# Residue replacements in a minibinder directed at the Veg protein

The most distinctive feature of this site is an arginine, set in a strand of the target and approached by the binder from several sides. The target is the Veg protein from Bacillota, and the binder is a minibinder of 90 residues. Structures and binding outcomes alike were computed; nothing here was measured.

Target sequence: MPDYNAIGEIKDSLEQCVGKKIKLKANGGRKKVIEKEGILENTYPSLFIIRVDESSFSQRFTFNYADVLTKTVELTLIDDKQWNLAAK

Starting binder sequence: GKKKEEQIIFFFLSGSDEVIKDAIEVAVDLAKEPLGNYAILIIPESEDIDPDLLEDFINALKSEKDAEVIPDYEYDDEDDDEKIFTIKIN

Computed backbone of the complex, before any changes:
């Protein structure tokens, strides 16, 4: 029973990264891959929000923390820190 | 900086009641912003979401903004792996 708190660890890590630039990669269904760079805008108890600013509009994506654990969404910090936000 | 004219909010929902309840809080928070935008709910076909909670989510947006729901009612579309609900925020 290796990871009793894996979701909590992911949540704690993301809470410390609010306001930082991240790259997201997610499957959007119908064989569509979403690959975007954005800002981790906010966290909620069960989900988090990434804001992606395009040239003429902005997008917000919400995912739950389990999506990171299962790698349904993959997150990478972009700044000078090369952290893997997935559970280790 | 340039002002952005449009915002699109994508909710990828996995069917957990806790996730939907938090999505309602997000919808309330974002509806307080001056958005002329869309909220798009994307729900995998394999997920069962409590219809009462989905209605609560839509009503939260309507209570804060002049919002119009444009649901996709084509249940037997063979190319559609998701249920997609589009909510226009005026």
């Amino acid at each position: 029973m290796p990871d009793y708190n894996a979701i909590g660890e992911i949540k704690d890590s993301l809470e410390q990264c609010v306001g930082k630039k991240i790259k997201l990669k997610a499957n959007g269904g119908r064989k569509k891959v979403i690959e975007k760079e954005g800002i981790l805008e906010n966290t909620y108890p069960s989900l988090f929000i990434i804001r992606v600013d395009e040239s003429s509009f902005s997008q917000r994506f919400t995912f739950n923390y389990a999506d990171v654990l299962t790698k349904t969404v993959e997150l990478t910090l972009i700044d000078d820190k090369q952290w893997n936000l997935a559970a280790k | 900086g340039k002002k952005k004219e449009e915002q699109i909010i994508f909710f990828f929902l996995s069917g957990s009641d806790e996730v939907i309840k938090d999505a309602i809080e997000v919808a309330v928070d974002l509806a307080k912003e001056p958005l002329g935008n869309y909220a798009i709910l994307i729900i995998p076909e394999s997920e069962d979401i409590d219809p009462d909670l989905l209605e609560d989510f839509i009503n939260a947006l309507k209570s804060e903004k002049d919002a119009e729901v444009i649901p996709d009612y084509e249940y037997d579309d063979e190319d559609d792996d998701e249920k997609i609900f589009t909510i226009k925020i005026n």

The arginine is target Arg60. In the starting model, binder strand 1 (Glu6 to Phe12) paired through its backbone with target residues Ser58 to Thr62. Binder Gln7 hydrogen-bonded to Arg60, and binder Glu33 formed a salt bridge with it. Binder helix 1 lay over target Tyr44 to Leu47, while binder Asp80 paired with target Arg30. Each round below altered the running best, which was replaced only when a variant was predicted to be better.

## Round 1: Q7I/F10I/D22E

Should Q7I/F10I/D22E be made, recognition of the target is predicted to continue essentially unaltered. The running best stayed as it was. In strand 1, Gln7 had touched target Ser58 and hydrogen-bonded to Arg60; Ile7 kept only the Ser58 contact. Phe10 had packed on Gln59 and Phe61, and Ile10 kept only Phe61. In helix 1, Glu22 retained Asp22's hydrogen bonds to Ser46 but exchanged Leu47 for Tyr44. The lost Arg60 bond probably reflects isoleucine's nonpolar side chain, though the net result belongs to all three replacements.

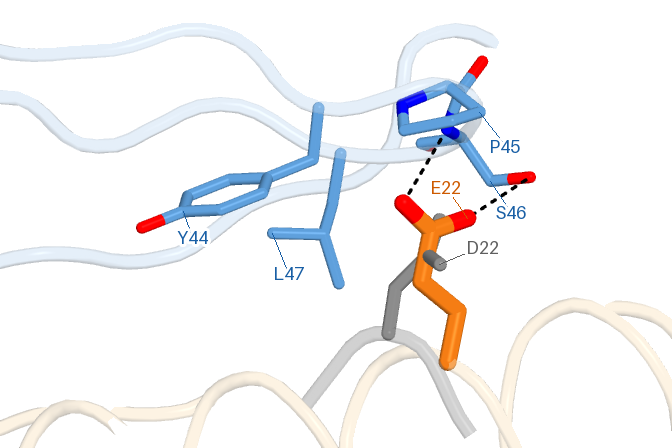
Close-up of D22E near target residues Tyr44, Pro45, Ser46 and Leu47, with the old side chain in gray, the new one in orange and the target in blue. Only one of the repeated predictions is pictured each time, with dashes for its possible hydrogen bonds; the discussion ignores those that don't recur across predictions.

## Round 2: S14T/E18D/D80A/E82Q

Basically, S14T/E18D/D80A/E82Q pushes predicted binding nowhere, and the running best was retained. Thr14, in a loop, kept serine's hydrogen bond to target Asn64, and Asp18 grazed Ser46 much as Glu18 had. Ala80 gave up the salt bridge with target Arg30, while Gln82, in strand 4, gained a hydrogen bond to the backbone of Gly29. The loss at 80 and the gain at 82 may have offset each other.

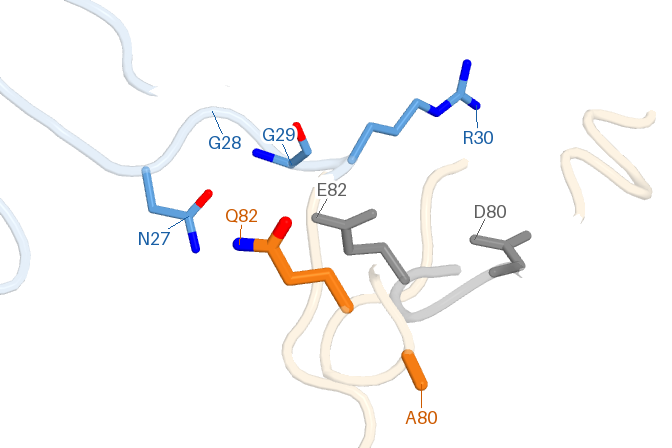
Close-up of E82Q and D80A with target residues Asn27, Gly28, Gly29 and Arg30.

## Round 3: D22E

Re: D22E on this binder — it is predicted to bind the target far more tightly. It became the new running best. Glu22 kept every contact Asp22 had made in helix 1: packing on target Pro45, Ser46 and Leu47, and hydrogen bonds to Ser46. Elsewhere, binder Ser14 gained a hydrogen bond to Asp67, while Asp29 lost its bond to Tyr44. The longer acid may simply suit this spot better, but the contacts do not explain so large an effect. Since the same replacement was neutral in round 1, Q7I and F10I together probably cancelled its benefit there.

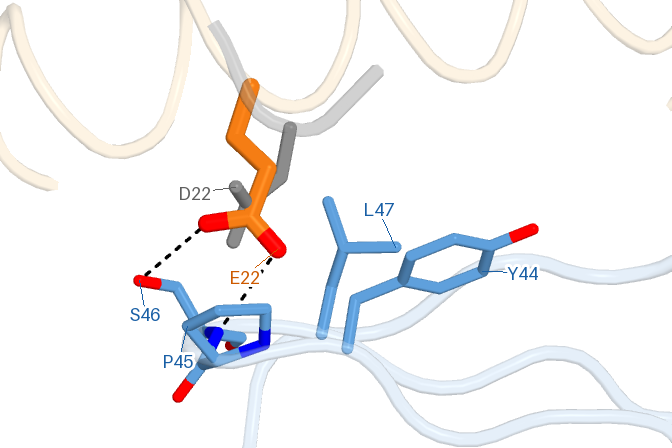
Close-up of D22E alone, with target residues Tyr44, Pro45, Ser46 and Leu47.

## Round 4: E6K/I8Q/S14V

With E6K/I8Q/S14V in place, predicted binding falls steeply, so the running best was unchanged. The modelled pose shifted. Lys6 lost the backbone pairing with target Ser58 that Glu6 had made, and Gln8 kept its pairing with Ser58 but not with Arg60. Ser14 had hydrogen-bonded to Asn64 and Asp67; Val14 touched nothing. Valine's side chain cannot form hydrogen bonds, which probably contributed, but the three effects were not separated.

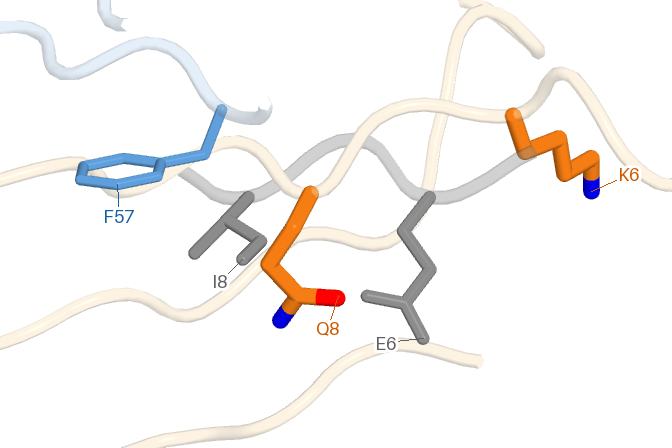
Close-up of I8Q and E6K near target Phe57, with the old binder laid onto the new pose.

## Round 5: V19E/L30F/L35E/E45K

The V19E/L30F/L35E/E45K variant binds the target better, probably, according to the prediction, and it was carried forward. In helix 1, Val19 had packed on target Ser46 and Asn64, and Glu19 kept only Ser46. Leu30 had packed on Arg60, which Phe30 merely grazed. In the loops, Glu35 lost a marginal contact with Arg60, and residue 45 touched nothing before or after. Binder Ile9 gained packing on Thr62. These contacts do not explain the improvement, and no single replacement can claim it.

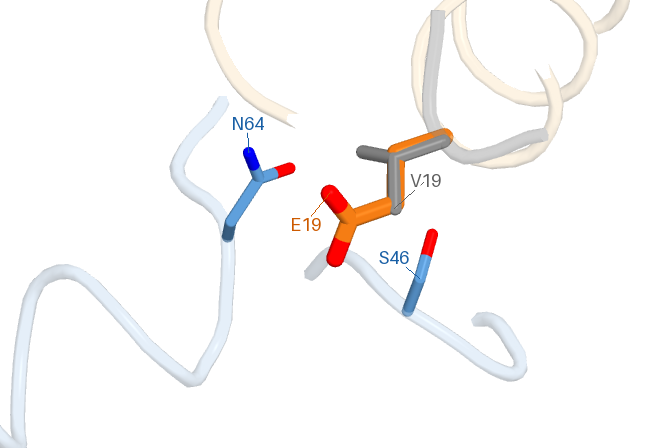
Close-up of V19E with target residues Ser46 and Asn64.

## Round 6: F30Y

Should F30Y be made, recognition of the target is expected to deteriorate. The running best kept Phe30. Both side chains only skimmed target Arg60 from helix 1, so the contacts do not account for the loss. The one chemical difference is tyrosine's hydroxyl, and that added polarity may be unwelcome here.

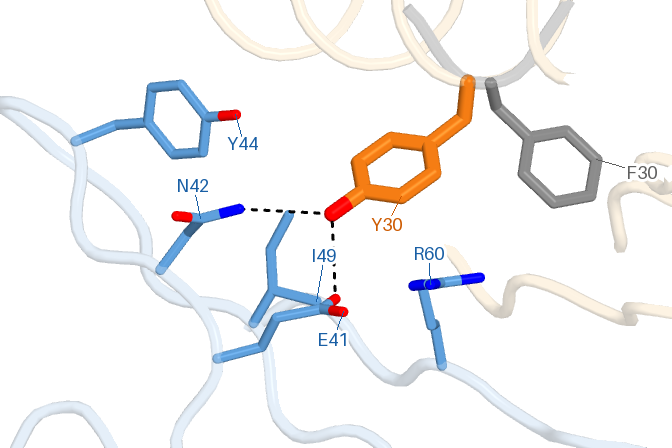
Close-up of F30Y with target residues Glu41, Asn42, Tyr44, Ile49 and Arg60.

## Round 7: E6K/F10M/F12Y

Basically, E6K/F10M/F12Y pushes predicted binding downward, and the running best stood. All three positions lie in strand 1, and their backbone pairing survived. Met10 kept Phe61 but exchanged target Gln59 for Ile34. Tyr12 kept Phe63, lost Ile34 and gained Thr72. Phe12 had sat against nonpolar Ile34 and Phe63, so a hydroxyl there was probably a poor match, although the methionine may share the blame.

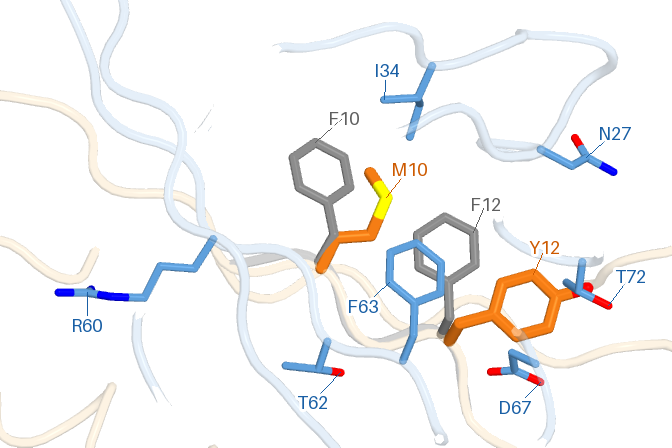
Close-up of F12Y and F10M with target residues Asn27, Ile34, Arg60, Thr62, Phe63, Asp67 and Thr72.

## Round 8: I8W/E19R/F30M

Re: I8W/E19R/F30M on this binder — it is predicted to bind the target far more loosely. Nothing was carried forward. Trp8 repeated Ile8's contacts, packing on target Phe57 and pairing with Ser58 and Arg60. Arg19 exchanged Ser46 for Asn64, and Met30 gained packing on Ile49 and Arg60. The contacts do not explain the large loss; E19R also reversed a charge, which may have mattered.

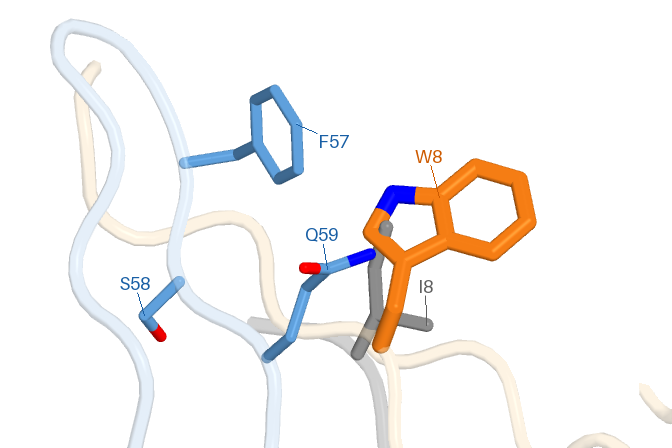
Close-up of I8W with target residues Phe57, Ser58 and Gln59.

## Round 9: E6D/F11W/E22Q/I42K

With E6D/F11W/E22Q/I42K in place, predicted binding stays level, and the running best was kept. Phe11 had packed only on target Thr62. Trp11 spread over Ala26, Asn27, Gly28, Ile34, Phe61 and Phe63, and its side chain hydrogen-bonded to the backbone of Asn27. The pose shifted, however: Ile8 lost its backbone pairing with Ser58 and Arg60, and Gln7 lost its bond to Arg60 while gaining contacts with Ser58 and Gln59. Asp6 still bonded to Ser58, Gln22 kept only one of Glu22's bonds to Ser46, and Lys42 lost a faint touch on Gly28. The large tryptophan's gains were probably paid for by these losses.

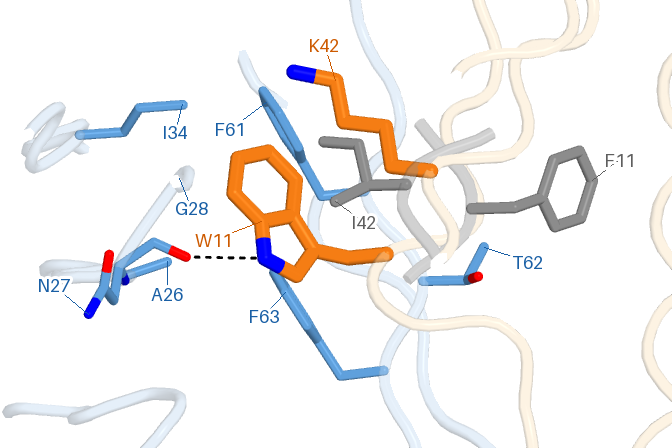
Close-up of F11W and I42K with target residues Ala26, Asn27, Gly28, Ile34, Phe61, Thr62 and Phe63.

## Round 10: F30M/I42V/E82D

The F30M/I42V/E82D variant binds the target much worse, probably, by the same predictions. The running best remained. Met30 again packed on target Ile49 and Arg60, more contact than Phe30 had made. Val42 lost a slight touch on Gly28, and Asp82 exchanged packing on Gly29 for a hydrogen bond to its backbone. Binder Ile9 lost Thr62, and Val26 lost Ile49. Methionine lacks an aromatic ring, a possible reason for the drop, but the replacements were not separated.

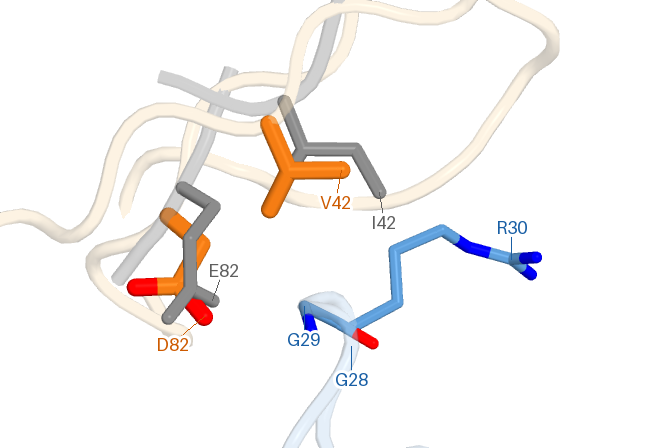
Close-up of E82D and I42V with target residues Gly28, Gly29 and Arg30.

## Round 11: I8G/E19R/D80G

Should I8G/E19R/D80G be made, recognition of the target is predicted to deteriorate, and the running best was untouched. Gly8 preserved the backbone pairing with target Ser58 and Arg60 but lost the packing on Phe57. Arg19 again moved from Ser46 to Asn64, and Gly80 lost Arg30. Glycine has no side chain to pack, so contact was surrendered at two positions, a likely part of the cause.

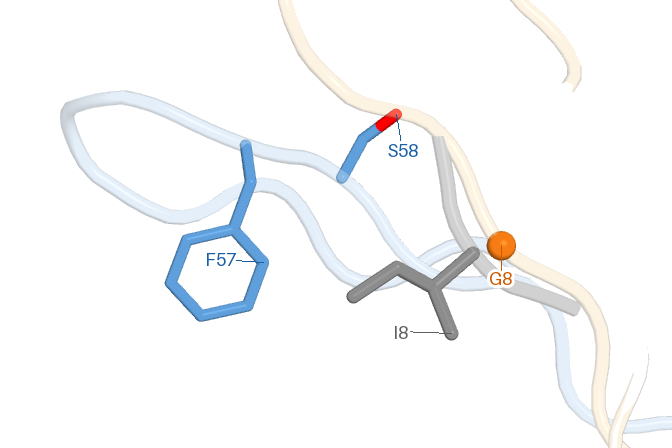
Close-up of I8G with target residues Phe57 and Ser58.

## Round 12: E6K

Basically, E6K pushes predicted binding nowhere, and the running best kept Glu6. Lys6 maintained the backbone pairing with target Ser58, although binder Glu22 lost its packing on Ser46. Position 6 seems to contribute mainly through its backbone, which would explain its indifference to a reversed charge. E6K is therefore an unlikely sole cause of the losses in rounds 4 and 7.

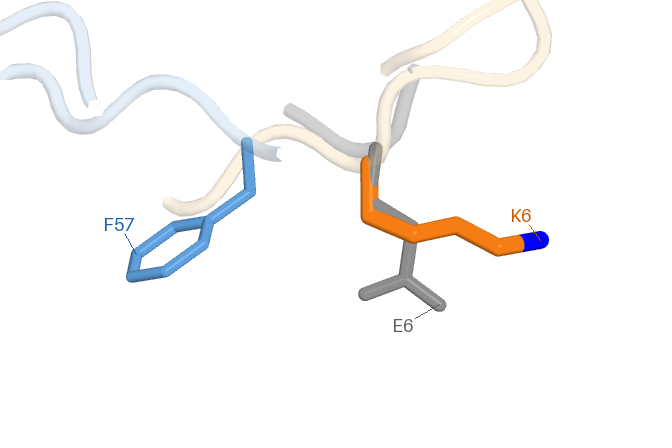
Close-up of E6K near target Phe57.

## Round 13: F10L/F11L/E19M

Re: F10L/F11L/E19M on this binder — predicted to bind the target far more loosely. The running best was kept. Leu10 still packed on target Gln59 and Phe61, and Leu11 on Thr62, while Met19 exchanged Ser46 for Asn64. Neighboring Phe12 lost its backbone pairing with Thr62. Two aromatic rings disappeared from strand 1, a plausible source of the loss, though E19M may have added to it.

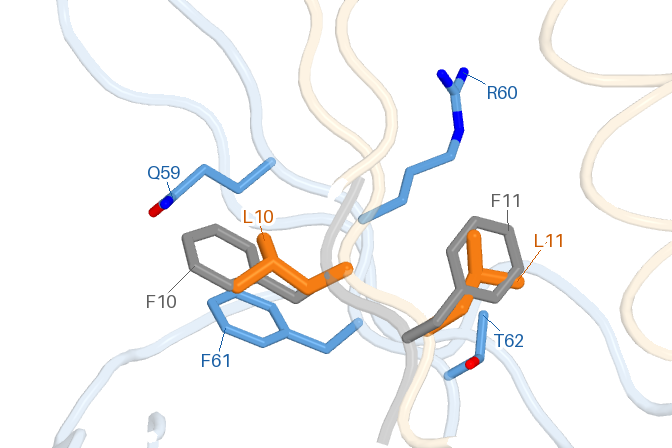
Close-up of F10L and F11L with target residues Gln59, Arg60, Phe61 and Thr62.

## Round 14: E5N

With E5N in place, predicted binding stays level, and Glu5 was retained. Glu5, in the loop before strand 1, had packed on target Phe57; Asn5 made only a marginal contact with Ser56. The Phe57 contact made by Glu5 was apparently worth little.

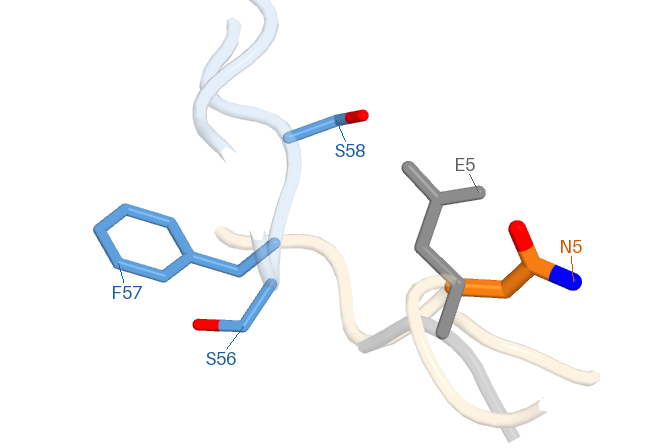
Close-up of E5N with target residues Ser56, Phe57 and Ser58.

## Round 15: D80Q

The D80Q variant binds the target about equally, probably, on the computed evidence. The running best kept Asp80. Asp80 had packed on target Arg30, which the uncharged Gln80 only grazed, and binder Glu22 lost packing on Ser46. The negative charge at 80 therefore seems to add little.

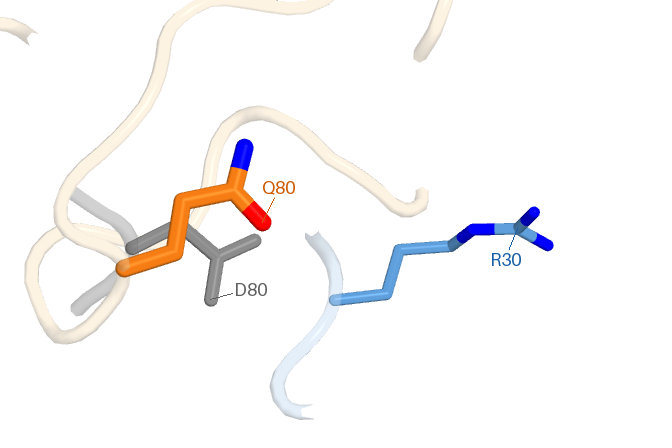
Close-up of D80Q with target residue Arg30.

## Round 16: E5K/I8Q/D76P

Should E5K/I8Q/D76P be made, recognition of the target is predicted to improve, and the variant became the running best. Lys5 kept packing on target Phe57, added Ser56, and hydrogen-bonded to the backbone of Glu54. Gln8 kept the backbone pairing with Ser58 and Arg60 but exchanged Phe57 for packing and a hydrogen bond with Gln59. Residue 76 touched nothing before or after. Polar Gln8 probably suits polar Gln59, but the gain belongs to the group.

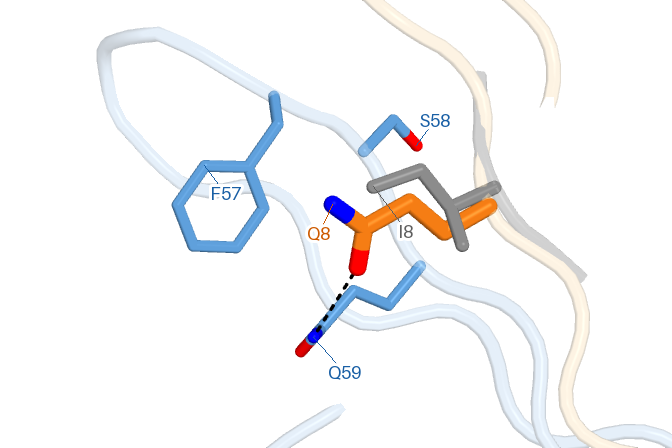
Close-up of I8Q with target residues Phe57, Ser58 and Gln59.

## The final binder

The variant from round 16 was the overall best, predicted to bind far better than the starting design. It carries E5K, I8Q, V19E, D22E, L30F, L35E, E45K and D76P.

Final binder sequence: GKKKKEQQIFFFLSGSDEEIKEAIEVAVDFAKEPEGNYAILIIPKSEDIDPDLLEDFINALKSEKDAEVIPDYEYPDEDDDEKIFTIKIN

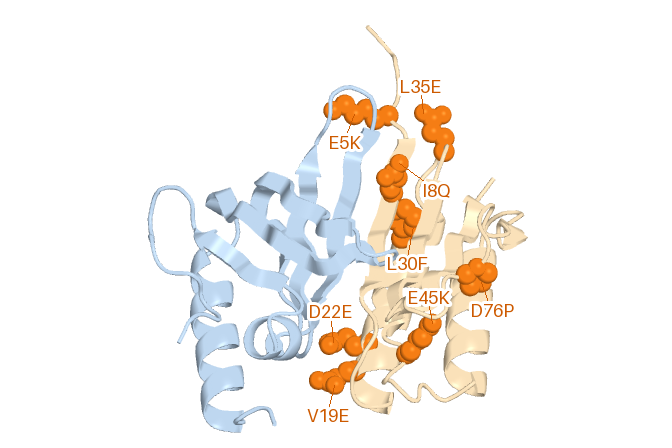
The whole final complex, with the target in pale blue, the binder in pale orange and the side chains that differ from the start as orange spheres.

## What this target wants from a binder

The predictions favor a binder strand that pairs through its backbone with target Ser58 to Thr62. Along it, phenylalanines at 10, 11 and 12 are the safest choice: groups that placed methionine, leucine or tyrosine among them lost ground, though none of these was tested alone, and tryptophan at 11 was neutral within its group. Position 6 tolerates either charge. Position 8 can take glutamine, which reaches Gln59, but it succeeded in one group and failed in another; tryptophan and glycine appeared only in losing groups.

The clearest lesson is at position 22, where glutamate beside target Ser46 was far better than aspartate when tested alone. Position 30 favors phenylalanine: tyrosine was worse on its own, and methionine appeared in two groups that lost heavily. Glutamate at 19 came in with a winning group, while arginine and methionine there appeared only in losing ones. At 14, a side chain able to hydrogen-bond with Asn64 looks prudent, since valine accompanied a large loss.

The edges are more forgiving. Lysine at 5 gains contacts but is unproven alone, and Asp80 can become glutamine at little predicted cost. Acidic Glu33, facing Arg60, and Asp72, Asp77 and Asp79, facing Arg30 and Lys31, match the target's positive charge; they were never varied, so keeping them is sensible rather than demonstrated. Above all, more contact did not reliably mean better predicted binding: Trp11 and Met30 both gained it without improving the design.